The target was a WapI family immunity protein from Eubacteriales.

Target sequence: MILHQGNKSIEFTIVNYQYPEKRPSKEGFDYDANWLMCEVKYSDAETNETYKDACLLTDELVDMVEELSEILDGSGDGYISDFMEPYLKIAAARADEKIVIIFQFVYDTTEGIWRDRKITTLLSKEEATEVVQVLRELMRKYQVR

Starting minibinder sequence: SEEEMLNVLDIYITRILKLVDDAKYRAEVLGEFTPEELKEIIEEYTEFAYEIVPEVVELFESL

Backbone model:
Amino acid sequence: MILHQGNKSIEFTIVNYQYPEKRPSKEGFDYDANWLMCEVKYSDAETNETYKDACLLTDELVDMVEELSEILDGSGDGYISDFMEPYLKIAAARADEKIVIIFQFVYDTTEGIWRDRKITTLLSKEEATEVVQVLRELMRKYQVR
Amino acid sequence: SEEEMLNVLDIYITRILKLVDDAKYRAEVLGEFTPEELKEIIEEYTEFAYEIVPEVVELFESL
Repeated sequence: MILHQGNKSIEFTIVNYQYPEKRPSKEGFDYDANWLMCEVKYSDAETNETYKDACLLTDELVDMVEELSEILDGSGDGYISDFMEPYLKIAAARADEKIVIIFQFVYDTTEGIWRDRKITTLLSKEEATEVVQVLRELMRKYQVR
Repeated sequence: SEEEMLNVLDIYITRILKLVDDAKYRAEVLGEFTPEELKEIIEEYTEFAYEIVPEVVELFESL
């Protein structure tokens, strides 16, 4: 998934499960089996950086895709993520035939200070459909287990 | 348009208020959080609201 705002871009993808060889427990939801290693590539006029963190669960990805799909089909008007780990924030709101997307990634600097990278942009329905399609493909590849 | 901007802000603020209400229910009815934890959660949602508003305003001013 790639988002642009002026000279800023953020690319979000999923590299793998955090523990790819983990066999999920048969009892309840196995968090270790379902953490996803996320990769965020940030670019602007001065910066080109890549961040990796196991900060999203498979069921949180499912919820995000469902909520965004509901905005696209008109049955919902907005979504704000509430992920267990605080590193990713995604907010979406319908604006007529378009969607406002806010994507924020928070990271810890070497000095122990939290910093963020964020994009706020307006997507056409077609652009938003492509974004959700990419996320659906990630959801299919990295299923809840 | 200003109308579109205000509608987007209304959508986001309404969703944040729902998160606050849900956190209160989880703390007060379900016992999932101490009062101190609930306060921190509400502060985080409130801080996100303060971050969203100028982002949306700036977006619509740039159109």

All structures and binding outcomes here are computed predictions, with no experimental measurements behind them.

In the model, the binder changes Glu4Asn + Tyr12His + Ile16Thr appeared to leave it far worse at binding. Tyr12, in helix 1, had lain against target Ile80, Ala91, Ala92, Ala93, Val100 and Ile102 and formed hydrogen bonds to the strand backbone. The variant sat differently: Thr16 still touched target Ile80, but neither His12 nor Asn4 held a steady contact. Losing the large ring probably outweighed any relief of repulsion between Glu4 and target Asp96. The starting design remained the incumbent, the best so far and the basis for the next variant.

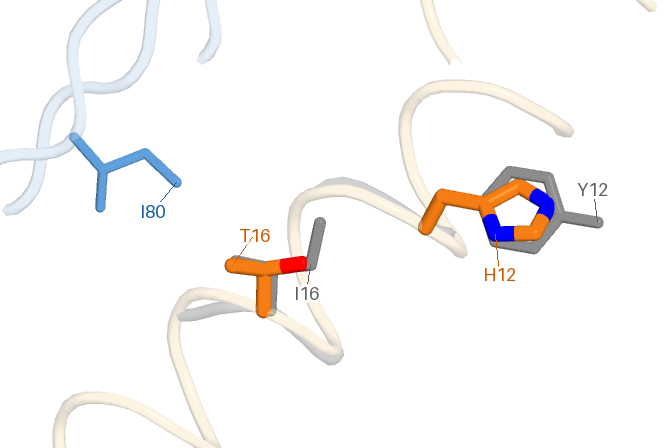
Tyr12His + Ile16Thr is shown in an overlay with target Ile80, with old side chains gray, new ones orange and target residues blue. The close-ups each come from a single predicted structure, whose polar contacts are dashed; only those that persist from model to model count as bonds in the text.

The Val8Ile + Leu19Met variant was predicted to be much less able to bind and was discarded. Along helix 1, Val8 had rested on target Ala95 and Val100, and Leu19 on target Ile80 and Asp82. The binder moved, and neither replacement found a lasting partner. Both changes preserved hydrophobicity, suggesting that size or shape mattered at one or both sites.

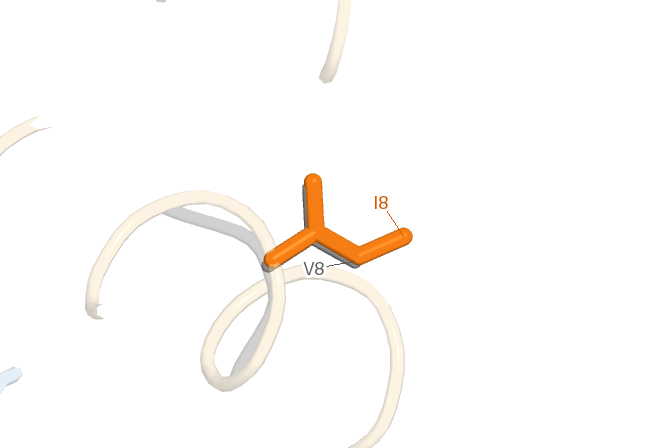
Val8Ile is shown in an overlay of the two binders.

With Tyr12Phe + Arg15Val, predicted affinity was gained, and this variant became the incumbent. Phe12 kept the packing partners of tyrosine without its hydrogen bonds. Val15 gave up the salt bridge to target Asp77 but added target Tyr79 to its contacts with Gly78 and Ile80, while binder Leu19 lost touch with target Asp82. Nonpolar fit on these strands seemed to matter more than the polar bonds, although neither change could be credited alone.

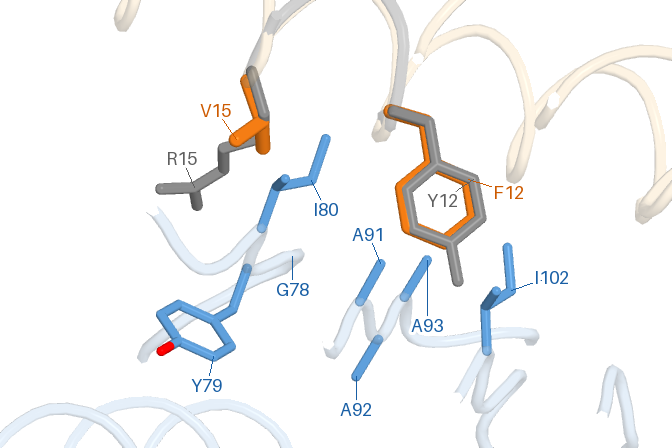
Tyr12Phe + Arg15Val is shown with target Gly78, Tyr79, Ile80, Ala91, Ala92, Ala93 and Ile102.

As modelled, Ile13Leu + Glu51Thr + Val57Ile left the binder about as good at binding as before, so the incumbent stayed. Positions 13 and 57 had no persistent target contact in either design. In helix 2, Glu51 had only grazed target Gln104 and Lys118, whereas Thr51 settled against Lys118. Binder Ile52 also reached target Ile80, but the added contacts brought no evident benefit.

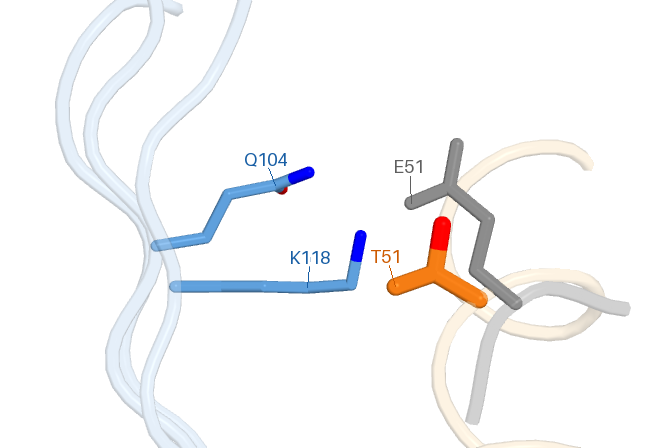
Glu51Thr is shown with target Gln104 and Lys118.

The Asn7Asp + Glu55Arg variant was expected to be far less able to bind and was set aside. Position 7 held no steady contact before or after. Glu55, in helix 2, had touched and hydrogen-bonded to target Thr120, whereas Arg55 had no regular partner in the repositioned binder. The charge reversal, near target Lys118, was the likelier cause.

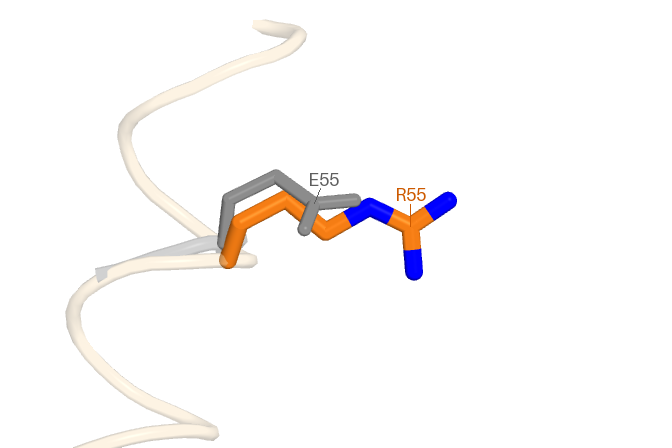
Glu55Arg is shown with the two binders superimposed.

As a result of Val8Ile + Phe12Ile, much predicted affinity was lost, and the incumbent stood. The binder docked differently, losing both the contacts of Val8 with target Ala95 and Val100 and those of Phe12 around target Ala91 to Ala93. A branched isoleucine probably could not cover these small residues as a flat ring did, though Val8Ile had now appeared in two poor variants.

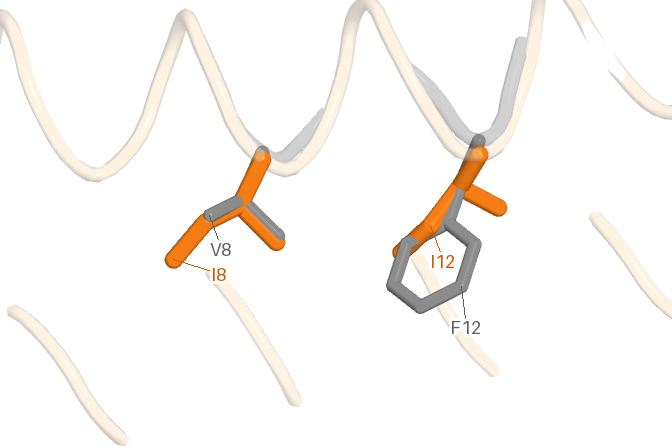
Val8Ile + Phe12Ile is shown in an overlay of the two binders.

In the model, Val15Asp + Phe48Lys made the binder far worse at binding and was rejected. Val15 had covered target Gly78 to Ile80, while Phe48 reached from helix 2 to target Ile80, Lys89 and Ala91. The binding arrangement changed, and neither new residue stayed in contact. Burying charges beside target Ile80 was presumably costly, and target Lys89 may have repelled the new lysine.

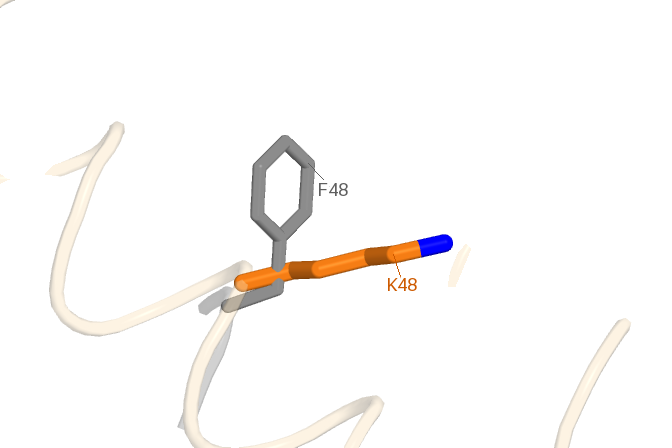
Phe48Lys is shown with the two binders superimposed.

The Leu19Asn + Tyr45Asp variant was predicted to be much less able to bind and was dropped. Leu19 had leaned on target Ile80, and Tyr45, in helix 2, had touched and hydrogen-bonded to target Asp82. The variant could not be placed reliably, so its contacts were unknown. Repulsion between the new aspartate and target Asp82 was a plausible explanation.

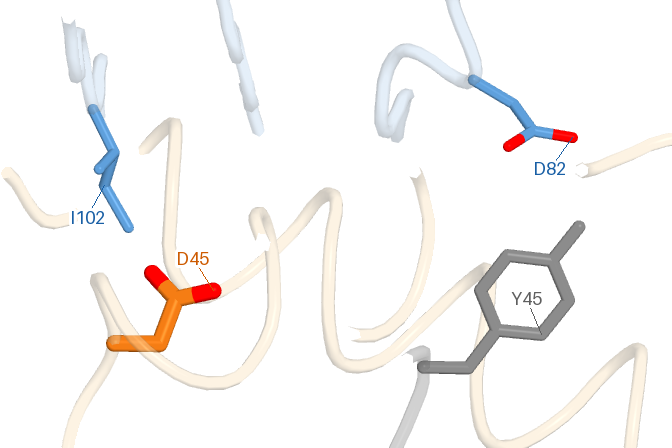
Tyr45Asp is shown in an overlay with target Asp82 and Ile102.

With Ile16Tyr + Leu19Asn + Tyr45Leu, computed affinity rose, and all three changes passed into a new incumbent. Asn19 replaced packing against target Ile80 with a hydrogen bond to its backbone, Tyr16 only brushed that residue where isoleucine had packed, and Leu45 lay against target Asp82 without the former hydrogen bond. Elsewhere, Phe48 gained target Ile90 and Ile52 gained target Ile80 and Ala91, while Phe12 lost target Val100 and Leu63 lost target Leu122. The backbone bond and closer seating of helix 2 may both have helped. Because Asn19 was accommodated here, Asp45 became the stronger suspect in the preceding variant.

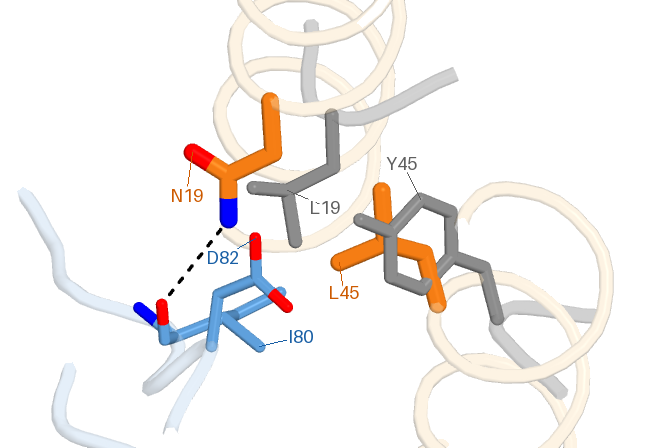
Leu19Asn + Tyr45Leu is shown with target Ile80 and Asp82.

As modelled, Glu44Asn + Glu51Thr appeared to leave the binder no better or worse at binding, and neither change was kept. Asn44, in helix 2, skimmed target Pro86 and Lys89 just as glutamate had. Thr51 exchanged a marginal contact with target Gln104 for packing against Lys118. Neither peripheral negative charge seemed necessary.

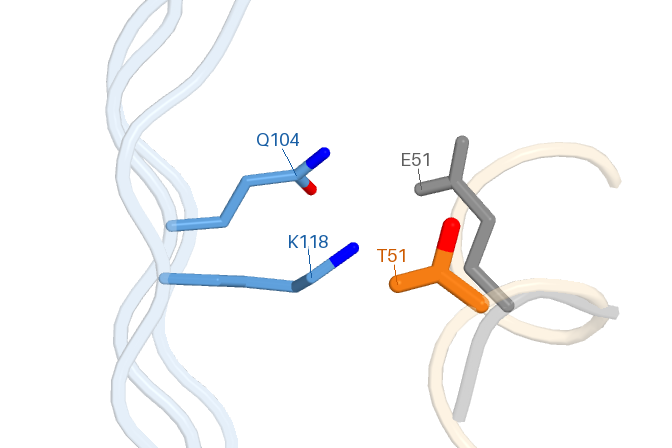
Glu51Thr is shown beside target Gln104 and Lys118.

The Phe12Lys + Leu59Thr variant was expected to be far less able to bind and was discarded. Phe12 had occupied the nonpolar patch between target Ile80 and Ile102, and Leu59, late in helix 2, had covered target Val100 and Thr120 to Leu122. No trustworthy complex emerged. A charge at the first site and a smaller, more polar residue at the second probably undermined hydrophobic packing.

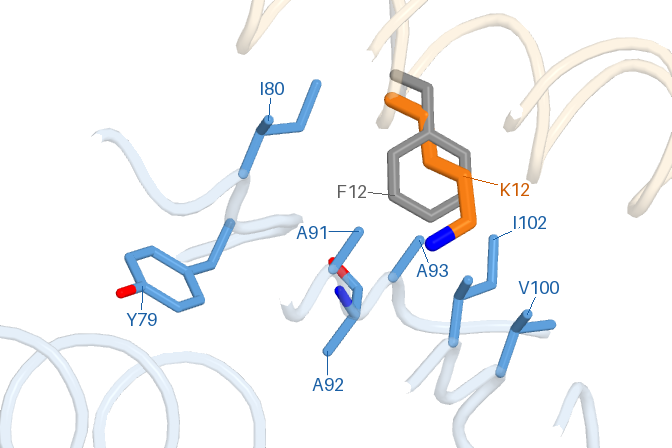
Phe12Lys is shown in an overlay with target Tyr79, Ile80, Ala91 to Ala93, Val100 and Ile102.

As a result of Val8Met + Phe12Val + Phe48Tyr, predicted affinity fell sharply, leaving the incumbent in place. Val8 had met target Ala95 and Val100, and both phenylalanines had shared target Ile80 and Ala91. The variant's placement was too uncertain to reveal new contacts. Valine was probably too small for position 12, although the longer Met8 or the hydroxyl of Tyr48 could also have interfered.

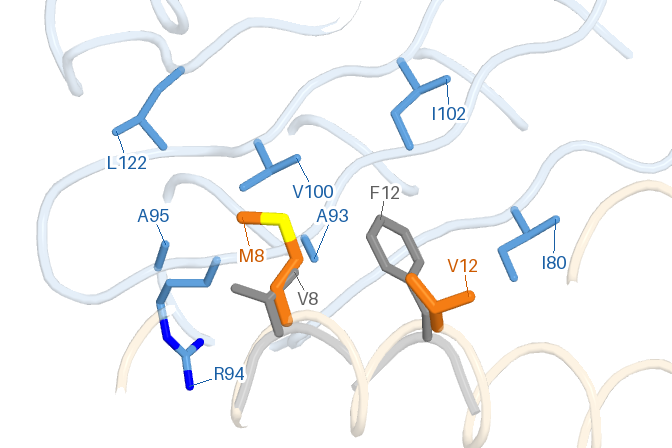
Val8Met + Phe12Val is shown in an overlay with target residues including Ile80, Ala93, Ala95, Val100 and Ile102.

In the model, Glu44Phe + Phe48Leu + Glu55Gln left the binder far worse at binding and was not retained. Glu44 had been peripheral, but Phe48 had spanned target Ile80 and Lys89 to Ala91, and Glu55 had formed a salt bridge with target Lys118 alongside its hydrogen bond to Thr120. No dependable binding arrangement was found. Removing the ring at 48 and the charge at 55 may have loosened helix 2 at two points.

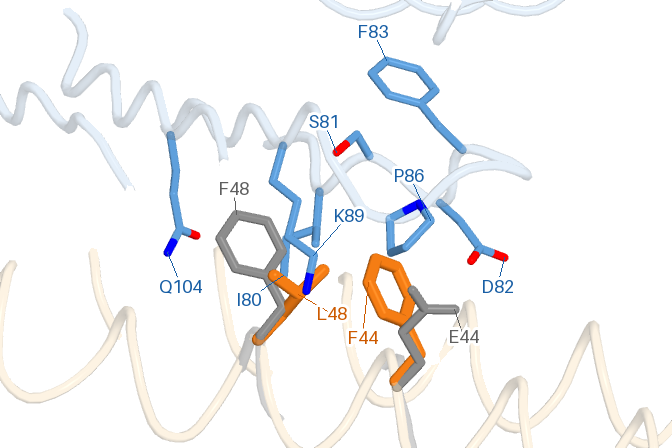
Glu44Phe + Phe48Leu is shown in an overlay with target residues including Ile80, Asp82, Pro86 and Lys89.

The Val15Ile + Glu44Leu + Glu55Val variant was predicted to be much less able to bind and was rejected. Ile15 kept target Tyr79 and Ile80 but lost Gly78. Leu44 lay against target Gln104, Val106, Trp114 and Asp116, and Val55 met target Val100 instead of bonding to Lys118 and Thr120. Phe48 gained target Ile102 and Gln104, but Asn19 lost its backbone hydrogen bond and Ile52 lost target Ala91. Helix 2 seemed to have shifted, with the new packing failing to replace what was lost.

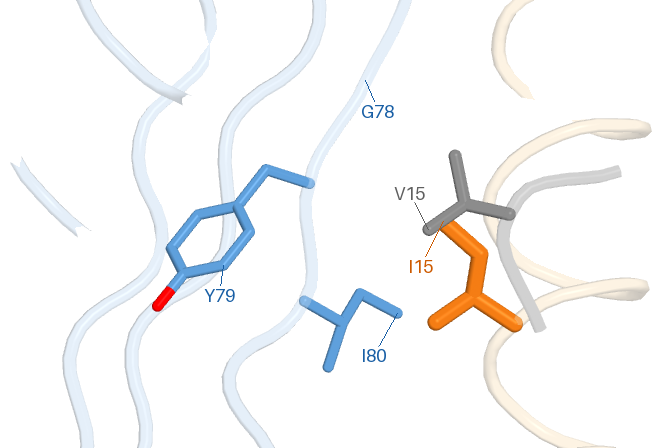
Val15Ile is shown with target Gly78, Tyr79 and Ile80.

With Phe12Tyr + Glu44Val, much computed affinity was lost, and the incumbent stayed. Tyr12 regained a hydrogen bond to the backbone of target Ala93 but lost Ile102, while Val44 rested on target Pro86, which glutamate had only grazed. These modest differences did not explain so large a loss. Tyrosine had fitted this site in the starting design, so its hydroxyl could not safely take all the blame.

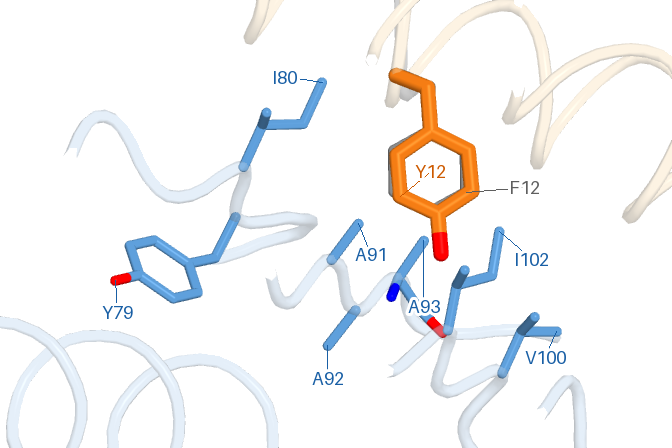
Phe12Tyr is shown with target Tyr79, Ile80, Ala91 to Ala93, Val100 and Ile102.

As modelled, Glu4Arg + Val15Ala + Glu55Leu made the binder far worse at binding and was set aside. Arg4 might in principle have attracted target Asp96, but the variant had no reliable position on the target. Alanine offered less surface than Val15 for target Gly78 to Ile80, and leucine could not reproduce the bonds from Glu55 to target Lys118 and Thr120. Either deficit could have contributed.

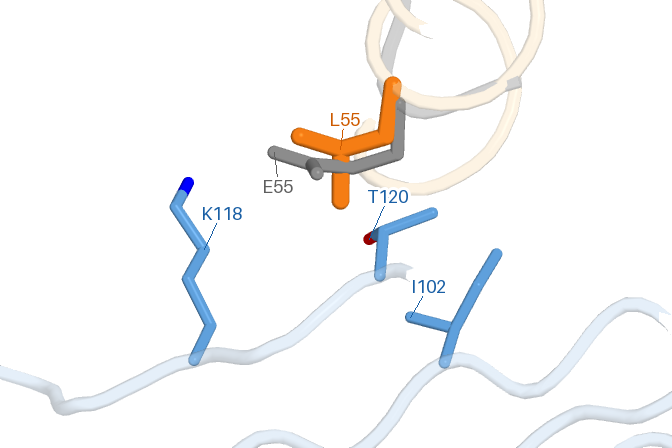
Glu55Leu is shown in an overlay with target Ile102, Lys118 and Thr120.

The Val8Gln + Phe12Ile variant was expected to be far less able to bind and was dropped. It introduced a polar amide where Val8 had met target Ala95 and Val100, and removed the ring that covered target Ala91 to Ala93. No convincing complex was obtained. The result again suggested a need for a large aromatic residue at position 12, without separating that from the effect at position 8.

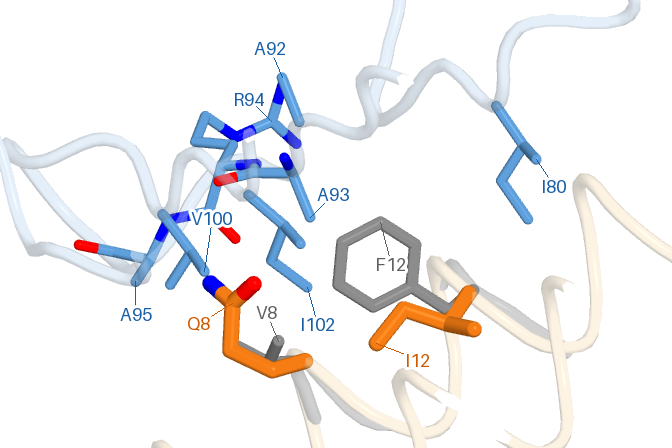
Val8Gln + Phe12Ile is shown in an overlay with target Ile80, Ala92 to Ala95, Val100 and Ile102.

As a result of Phe48His + Glu55Asn + Leu59His, predicted affinity dropped steeply, and the incumbent was retained. His48 kept target Ile80 and Lys89 and hydrogen-bonded to the backbone of Ser81, but lost Ile90 and Ala91. Asn55 touched target Ile102 instead of Lys118 and Thr120. His59 kept target Thr120 and Thr121 but lost Val100 and Leu122, and binder Phe60 also left target Val100. The new hydrogen bond apparently could not make up for the lost nonpolar packing and salt bridge.

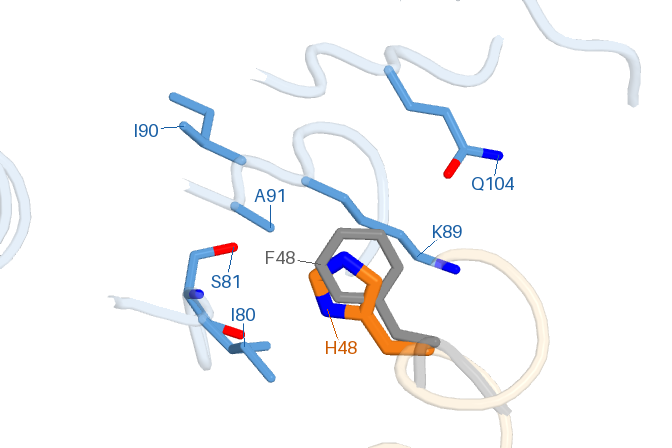
Phe48His is shown with target Ile80, Ser81, Lys89, Ile90, Ala91 and Gln104.

The best design overall carried Tyr12Phe + Arg15Val + Ile16Tyr + Leu19Asn + Tyr45Leu. It was predicted to bind far better than the starting design, through a confidently modelled interface.

Final sequence: SEEEMLNVLDIFITVYLKNVDDAKYRAEVLGEFTPEELKEIIEELTEFAYEIVPEVVELFESL

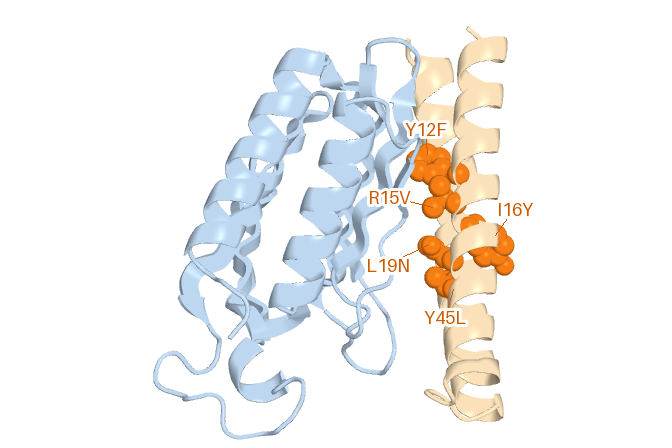
The whole final complex is shown with the target pale blue, the binder pale orange and the side chains that differ from the start as orange spheres.

The predictions favored a binder that laid a closely fitted nonpolar face across the target strands bearing Ile80, Ala91 to Ala93, Val100 and Ile102. Phenylalanines at binder positions 12 and 48 formed its center. Around them lay compact valines at 8 and 15 and the larger hydrophobic residues Ile11, Ile52, Leu59 and Phe60. At the edges, the favored design had Asn19 bonding to the backbone of target Ile80, an uncharged leucine at 45 beside target Asp82, and a glutamate at 55 pairing with target Lys118 and Thr120. Binder positions 13, 44, 51 and 57 accepted mild changes without predicted gain.

The predictions disfavored charged or smaller residues at binder positions 12 and 48, longer or bulkier ones at 8, polar ones at 59, an acid at 15 or 45, and every tested replacement of Glu55. Hydrophobic residues at 44 also appeared only in poor variants. Because the changes always came in groups, these preferences remained inferences. Taken together, they favored preserving the aromatic center and the glutamate at 55 over adding contacts at their expense.